Biochemist: The target is a bacterial plasmid stabilization protein.

Target sequence: MKSFEVLWTKSAKDDLELVIEYIKLDSISIAKEIFFGIKNECESLYYFPKRKRVVPELQQIGIFKYREIIYKRWRIIFKIENQKVYILLVVDSSRNLEDILFQRLVK

Starting minibinder sequence: DPEADRMFKAGIRWLLDLQEMVVELRDLAKTASGEDRERLEELIESILELEGFVDEELRKSNDYEEAKRRVQEIRKRYEEVVEEVR

The predicted pose of the binder on its target:
């Protein structure tokens, strides 16, 4: 059985904390649901992480190494290297995502 | 409730820190041998058990005092083991 080690980068940790701080202004219960929902989705990448699609905005310009999870209103960007999955970004899909993705993933 | 918010935020940070410790220890274990490797692997197992405990406490919104104590203790063990192996 082939499995992957899921690793959170500092950038993704910081993103998730900001997402949770934003939500808890309305409800701690909802913030808790979102945190564990995202955590569970990311942990599921231990098995067959290539089942998740390549980030379409990057694919359109020939960049194929970044994949994504869609969880509710958030996009969780990751890459696969060797037998490791690196969680890179957690972004709210209602924002200007093309600029954020290019700045933080491409430059 | 501002105190409940701070405790929940701290608990999230504890889970993420524990995950990072496991990653660092597994990297060290790749090049370690003998007693060093066994100590690293035992510590990894202890941290994984604690992660499960903290995860469950956060999900149930339980009293985090025991989780806080255990996380502080395991961090100290982590720092000592890493210093000895490096």
């Amino acid at each position: 059985m082939k499995s992957f080690e899921v690793l959170w980068t500092k950038s993704a940790k910081d993103d998730l904390e900001l997402v949770i701080e934003y939500i808890k202004l309305d409800s701690i219960s909802i913030a808790k649901e979102i945190f564990f929902g995202i955590k569970n989705e990311c942990e599921s990448l231990y098995y067959f992480p290539k089942r998740k699609r390549v980030v379409p905005e990057l694919q359109q310009i020939g960049i194929f190494k970044y994949r994504e999870i869609i969880y509710k209103r958030w996009r969780i960007i990751f890459k696969i290297e060797n037998q490791k999955v690196y969680i890179l970004l957690v972004v709210d899909s209602s924002r200007n995502l093309e600029d954020i993705l290019f700045q933080r993933l491409v430059k | 409730d501002p105190e409940a918010d701070r405790m929940f935020k701290a608990g999230i940070r504890w889970l993420l820190d524990l995950q990072e410790m496991v990653v660092e220890l597994r990297d060290l274990a790749k090049t370690a041998s003998g007693e060093d490797r066994e100590r690293l692997e035992e510590l990894i197992e202890s941290i994984l058990e604690l992660e499960g405990f903290v995860d469950e406490e956060l999900r149930k919104s339980n009293d985090y005092e025991e989780a806080k104590r255990r996380v502080q203790e395991i961090r100290k063990r982590y720092e000592e083991v890493v210093e000895e192996v490096r």

All the structures and binding outcomes we discuss are computed predictions, not measurements.

The first step puts Leu15Ala and Gln19Phe into the binder. Is predicted binding weaker or stronger?

Structural biologist: Weaker. In the binder's first helix, Leu15 rests against target Phe35, while Gln19 only grazes target Trp8 and Lys39. The variant cannot be placed reliably on the target. Alanine may give up useful packing, or phenylalanine may crowd its neighbours, but the two effects can't be separated.

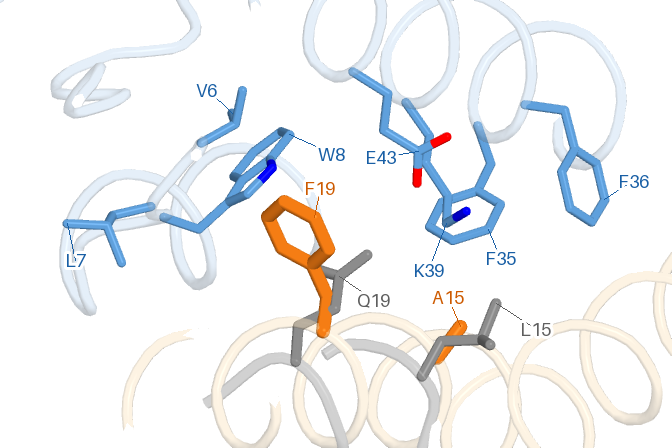
Binder Leu15Ala and Gln19Phe, with old side chains gray, new ones orange, and target residues including Trp8, Phe35 and Lys39 blue. Throughout, dashed lines are the polar contacts of just the one model drawn; the text counts only contacts that most of the models share.

Biochemist: Is the Ile12Leu variant predicted to bind more strongly than the start?

Structural biologist: No, it appears to bind more weakly. Ile12, on the binder's first helix, lies against target Phe35, and with leucine the docking becomes uncertain. Both are hydrophobic and equal in size, so I infer that the branching matters.

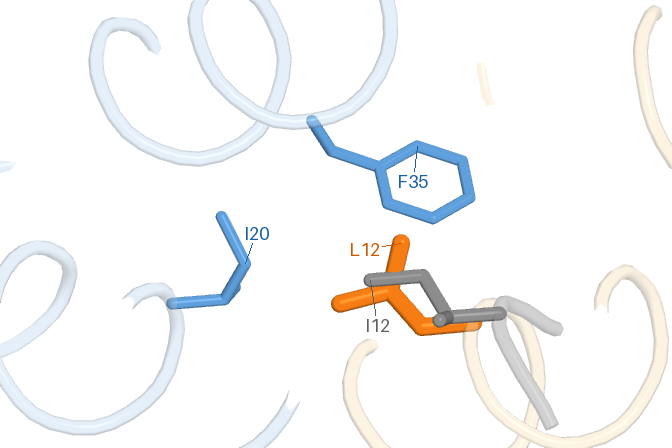
Binder Ile12Leu beside target Ile20 and Phe35.

Biochemist: Should I expect Glu51Tyr to leave binding intact, or change it?

Structural biologist: Expect a change for the better. Glu51, on the binder's second helix, sits near target Glu43, another negative charge. Tyrosine instead hydrogen-bonds to target Lys39 and Glu43, plausibly turning repulsion into attraction. Elsewhere, binder Asp5 gains a salt bridge to target Lys24 and binder Phe8 meets target Ile20, although hydrogen bonds to target Lys13, Lys32 and Asn40 are lost. This becomes the running best.

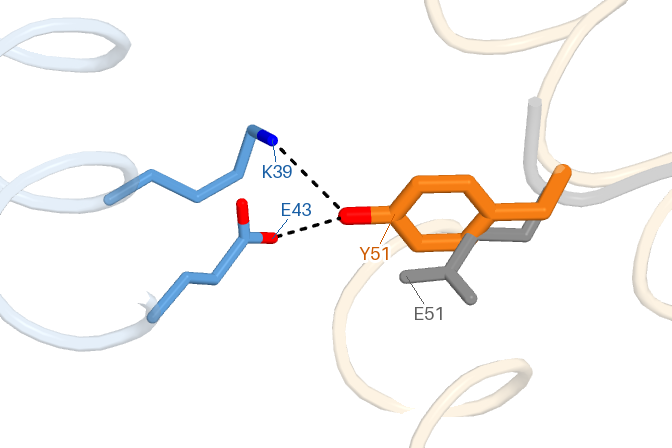
Binder Glu51Tyr with target Lys39 and Glu43.

Biochemist: With Pro2Glu and Glu57Gln added, is it a stronger predicted binder than the running best?

Structural biologist: Yes, stronger, and both carry forward. Binder position 2 is in the first helix and 57 in the second, and neither holds a steady contact with the target before or after. Binder Glu20 now leans on target Leu7, and binder Arg13 no longer has the like charge of target Lys13 close by. The benefit may be indirect, and I can't assign it to either mutation.

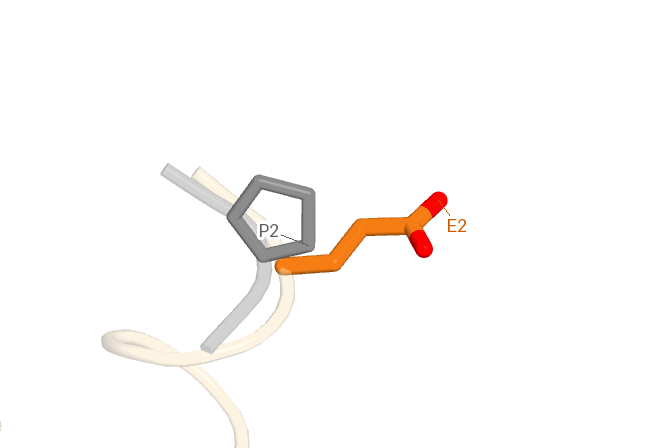
Binder Pro2Glu, with no target residue near enough to draw.

Biochemist: Does Lys9Arg raise, lower or preserve predicted binding?

Structural biologist: It lowers it sharply. Lys9, in the binder's first helix, packs against target Glu21. Arginine keeps that contact and adds a salt bridge there, but also brings its positive charge near target Lys24. That repulsion may contribute, though the contacts hardly explain so large a drop.

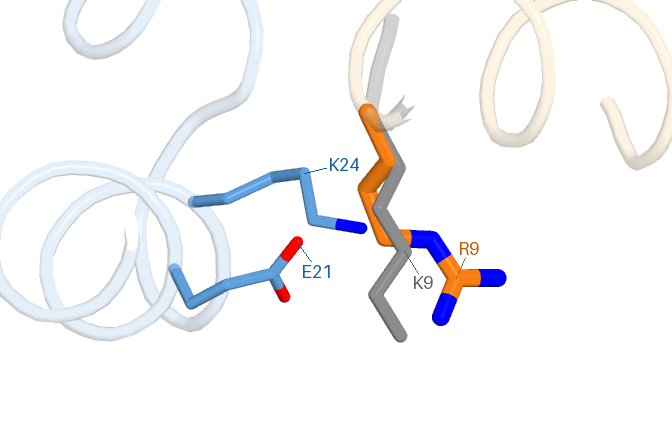
Binder Lys9Arg near target Glu21 and Lys24.

Biochemist: Is modelled binding lost or gained with Glu20Phe and Arg59Leu?

Structural biologist: It declines steeply, and no dependable bound arrangement emerges. Glu20, on the binder's first helix, touches target Leu7 and pairs with target Lys13. Arg59, on its second helix, lies against target Phe36 and makes a backbone hydrogen bond with target Lys32. Phenylalanine can't form the salt bridge and leucine lacks arginine's reach, so either could be responsible.

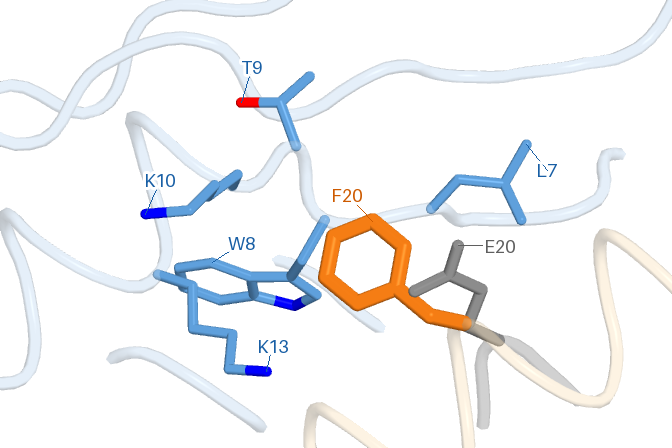
Binder Glu20Phe among target residues including Leu7, Lys10 and Lys13.

Biochemist: Weaker or stronger in the prediction: the binder with Leu58Phe and Arg59Glu?

Structural biologist: Much weaker, with no trustworthy placement. Leu58, on the binder's second helix, nestles against target Phe35 and Phe36, where a larger ring may not fit. Binder Arg59 is near the positive target Lys39, so glutamate might seem suitable, but it could sacrifice the packing on target Phe36.

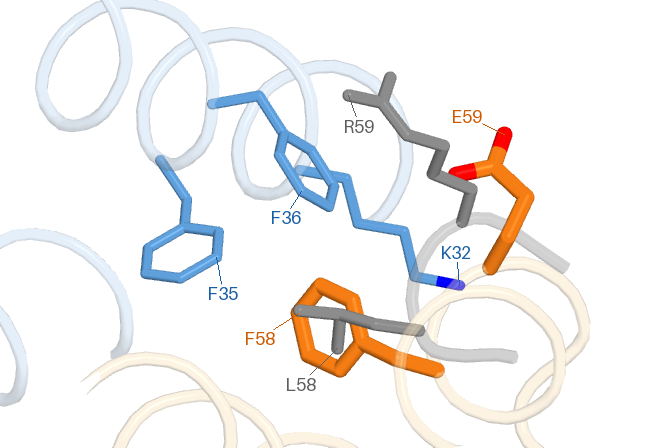
Binder Leu58Phe and Arg59Glu with target Lys32, Phe35 and Phe36.

Biochemist: Is the Asp5Glu variant predicted to bind more strongly?

Structural biologist: No, it appears to bind far more weakly. Asp5, early in the binder's first helix, forms a salt bridge with target Lys24. Glutamate keeps it and adds packing against that lysine, while binder Glu20 loses touch with target Leu7. These modest shifts don't account for the size of the loss.

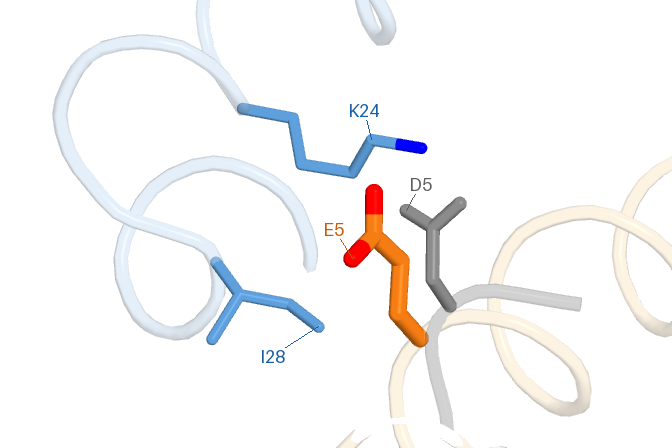
Binder Asp5Glu beside target Lys24 and Ile28.

Biochemist: Should I expect Leu58Arg to leave binding intact, or change it?

Structural biologist: Expect a large change for the worse. Binder Leu58 covers target Phe35 and Phe36, and with arginine the complex is no longer well defined. A long, charged side chain probably suits that aromatic patch less than a compact hydrophobic one.

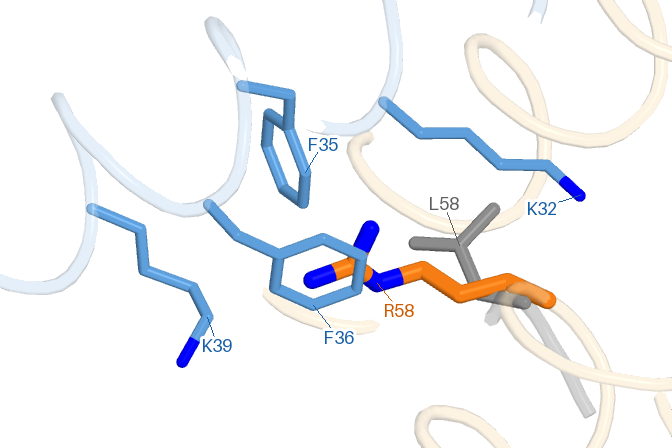
Binder Leu58Arg, laid onto the earlier design's pose, near target Lys32, Phe35, Phe36 and Lys39.

Biochemist: Does Arg13Ile with Arg59Met make a stronger predicted binder than the running best?

Structural biologist: No, a far weaker one, whose position on the target is unresolved. Arg13, in the binder's first helix, packs against target Lys13 and Glu17 and forms salt bridges with target Asp14 and Glu17. Isoleucine can't pair with those acids, a likely cost, though replacing binder Arg59 beside target Phe36 may matter too.

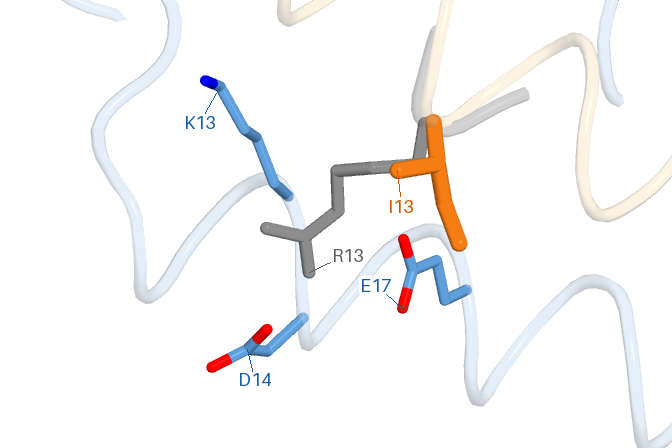
Binder Arg13Ile, laid onto the earlier design's pose, with target Lys13, Asp14 and Glu17.

Biochemist: Do Arg13Lys and Arg59Tyr together raise, lower or preserve computed binding?

Structural biologist: They lower it greatly, leaving no reliable pose. Lysine keeps the charge at binder position 13, but may not span target Asp14 and Glu17 as arginine's broad tip does. Tyrosine at binder position 59 may also sit differently against target Phe36. This step doesn't distinguish them.

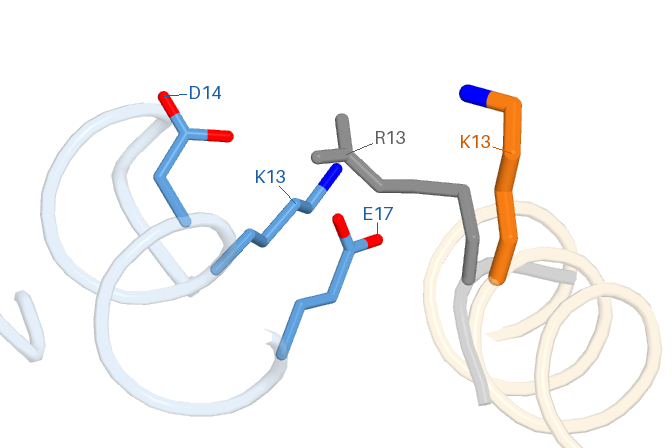
Binder Arg13Lys with target Lys13, Asp14 and Glu17.

Biochemist: Is predicted binding lost or gained with Asp17Ile?

Structural biologist: It falls heavily. Asp17, on the binder's first helix, makes a salt bridge with target Lys13, and the variant finds no convincing fit. I infer that this lysine needs its acidic partner, even with binder Glu20 still available.

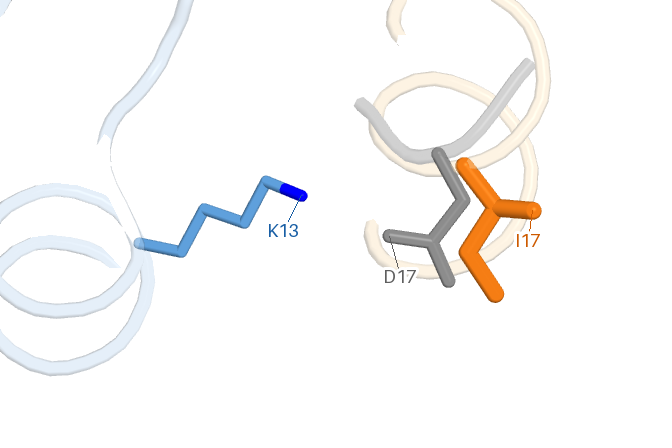
Binder Asp17Ile beside target Lys13.

Biochemist: Weaker or stronger, as modelled: the binder with Arg13Lys and Leu15Tyr?

Structural biologist: Much weaker, and its contacts can't be read with confidence. In the running best, binder Leu15 fits against target Phe35 and Lys39, where tyrosine may be too bulky. Binder Lys13 may again serve target Asp14 and Glu17 poorly, but neither mutation is isolated.

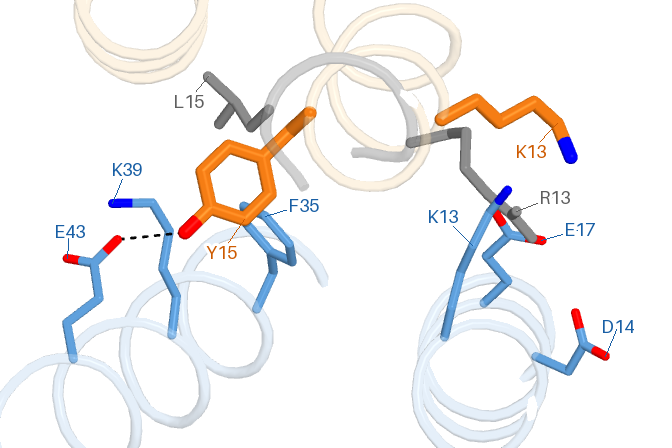
Binder Leu15Tyr and Arg13Lys with target residues including Asp14, Glu17, Phe35 and Lys39.

Biochemist: Is the Asp5Asn variant predicted to bind more strongly?

Structural biologist: No, it appears to bind more weakly. The salt bridge from binder Asp5 to target Lys24 gives way to a glancing contact. Neutral asparagine costs less than the longer, charged glutamate, which suggests that length matters here as well as charge.

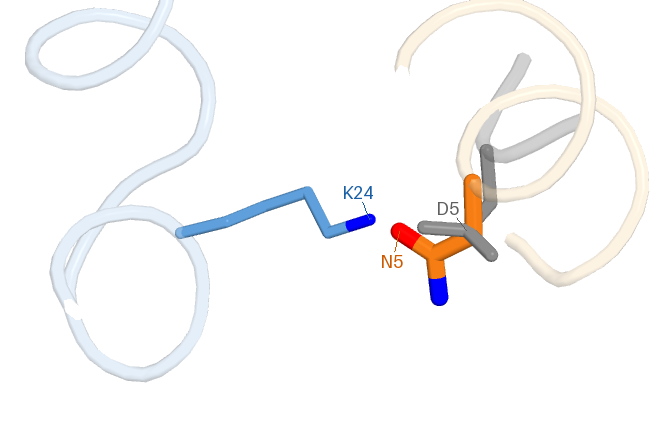
Binder Asp5Asn beside target Lys24.

Biochemist: Should I expect Ile12Gly with Arg59Met to leave binding intact, or change it?

Structural biologist: Expect it to get far worse, with no settled docking. Binder Ile12 packs against target Ile20 and Phe35. Glycine removes that side chain and tends to destabilize helices. Methionine at binder position 59 may add to the damage near target Phe36.

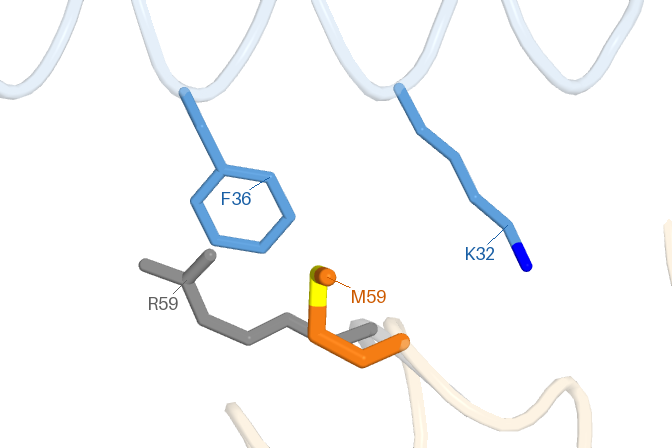
Binder Arg59Met with target Lys32 and Phe36.

Biochemist: Is the Phe8Leu variant a stronger predicted binder than the running best?

Structural biologist: Yes, much stronger. Phe8, on the binder's first helix, touches target Ile20, Lys24, Ile28, Ala31 and Lys32. Of these, leucine keeps Ile20, Lys24 and Lys32. Meanwhile binder Ala4 gains packing against target Ile28, and binder Asp5 against target Lys24. The smaller side chain may let this end of the helix settle closer. This is the new running best.

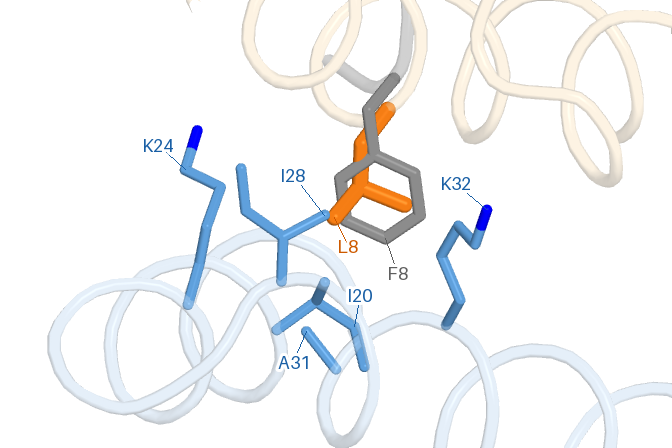
Binder Phe8Leu among target Ile20, Lys24, Ile28, Ala31 and Lys32.

Biochemist: Do Ile12Leu and Asn62Asp raise, lower or preserve predicted binding?

Structural biologist: They lower it a great deal. Binder Ile12 now contacts target Leu16, Ile20 and Phe35, and leucine trades target Leu16 for Glu17. Packing is also lost between binder Lys9 and target Glu21, and between binder Tyr51 and target Lys39. Binder position 62, in a loop, has no lasting target contact either way. Leucine's earlier result makes it a suspect, though the aspartate may contribute.

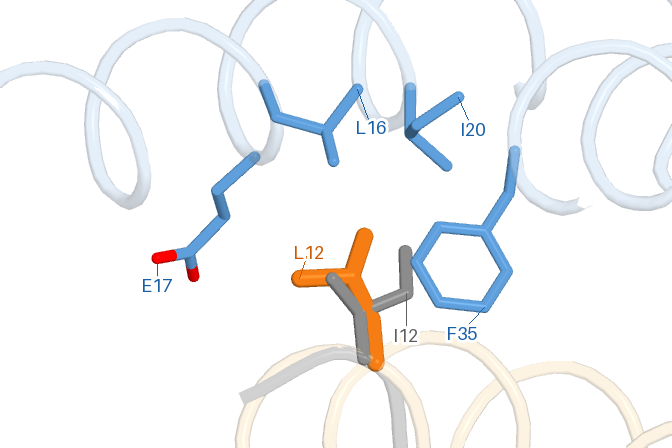
Binder Ile12Leu with target Leu16, Glu17, Ile20 and Phe35.

Biochemist: Is computed binding lost or gained with Ile12Leu and Glu38Lys?

Structural biologist: It declines. Binder Leu12 keeps target Ile20 and Phe35 but again misses target Leu16. Position 38, in the binder's second helix, makes no steady target contact before or after. Binder Tyr51 loses its packing on target Lys39, and binder Arg13 nears the positive target Lys10, although binder Arg59 escapes the like charge of target Lys39. This again fits a preference for isoleucine's shape, without isolating it.

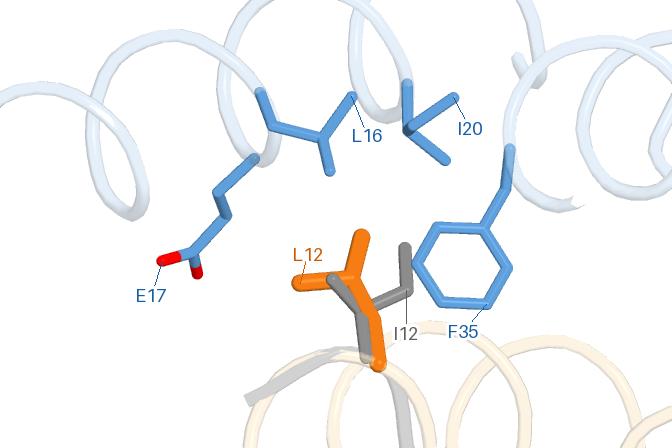
Binder Ile12Leu amid target Leu16, Glu17, Ile20 and Phe35.

Biochemist: Which design is best overall?

Structural biologist: The one carrying Pro2Glu, Phe8Leu, Glu51Tyr and Glu57Gln. It is predicted to bind far better than the start, with a confidently modelled interface.

Its sequence: DEEADRMLKAGIRWLLDLQEMVVELRDLAKTASGEDRERLEELIESILELYGFVDEQLRKSNDYEEAKRRVQEIRKRYEEVVEEVR

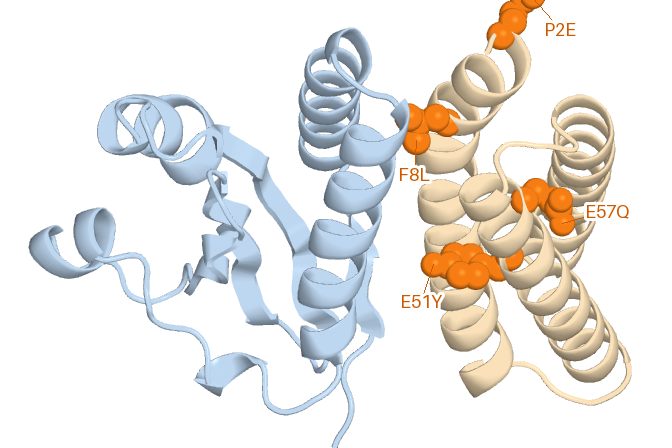
The whole final complex, with the target pale blue, the binder pale orange and side chains that differ from the start as orange spheres.

Biochemist: What does this target want from a binder?

Structural biologist: The predictions favor medium-sized aliphatic side chains at the centre. Binder Leu8, Ile12, Leu15 and Leu58 cover the surface formed by target Leu16, Ile20, Phe35 and Phe36. Shape counts, with leucine preferred over phenylalanine at binder position 8, and isoleucine over leucine at 12.

Around that centre, they favor matched polar partners: binder Asp5 for target Lys24, binder Arg13 for target Asp14 and Glu17, binder Asp17 and Glu20 for target Lys13, and binder Tyr51 for target Lys39 and Glu43. They also favor keeping binder Lys9 against target Glu21 and binder Arg59 against target Phe36. The evidence for binder Arg13, Leu15, Glu20 and Arg59 is less direct, since they change only alongside other mutations.

They disfavor an acid facing target Glu43, arginine at binder position 58, and hydrophobic replacements for salt-bridging residues. Even conservative binder mutations such as Asp5Glu and Lys9Arg can carry a large predicted cost.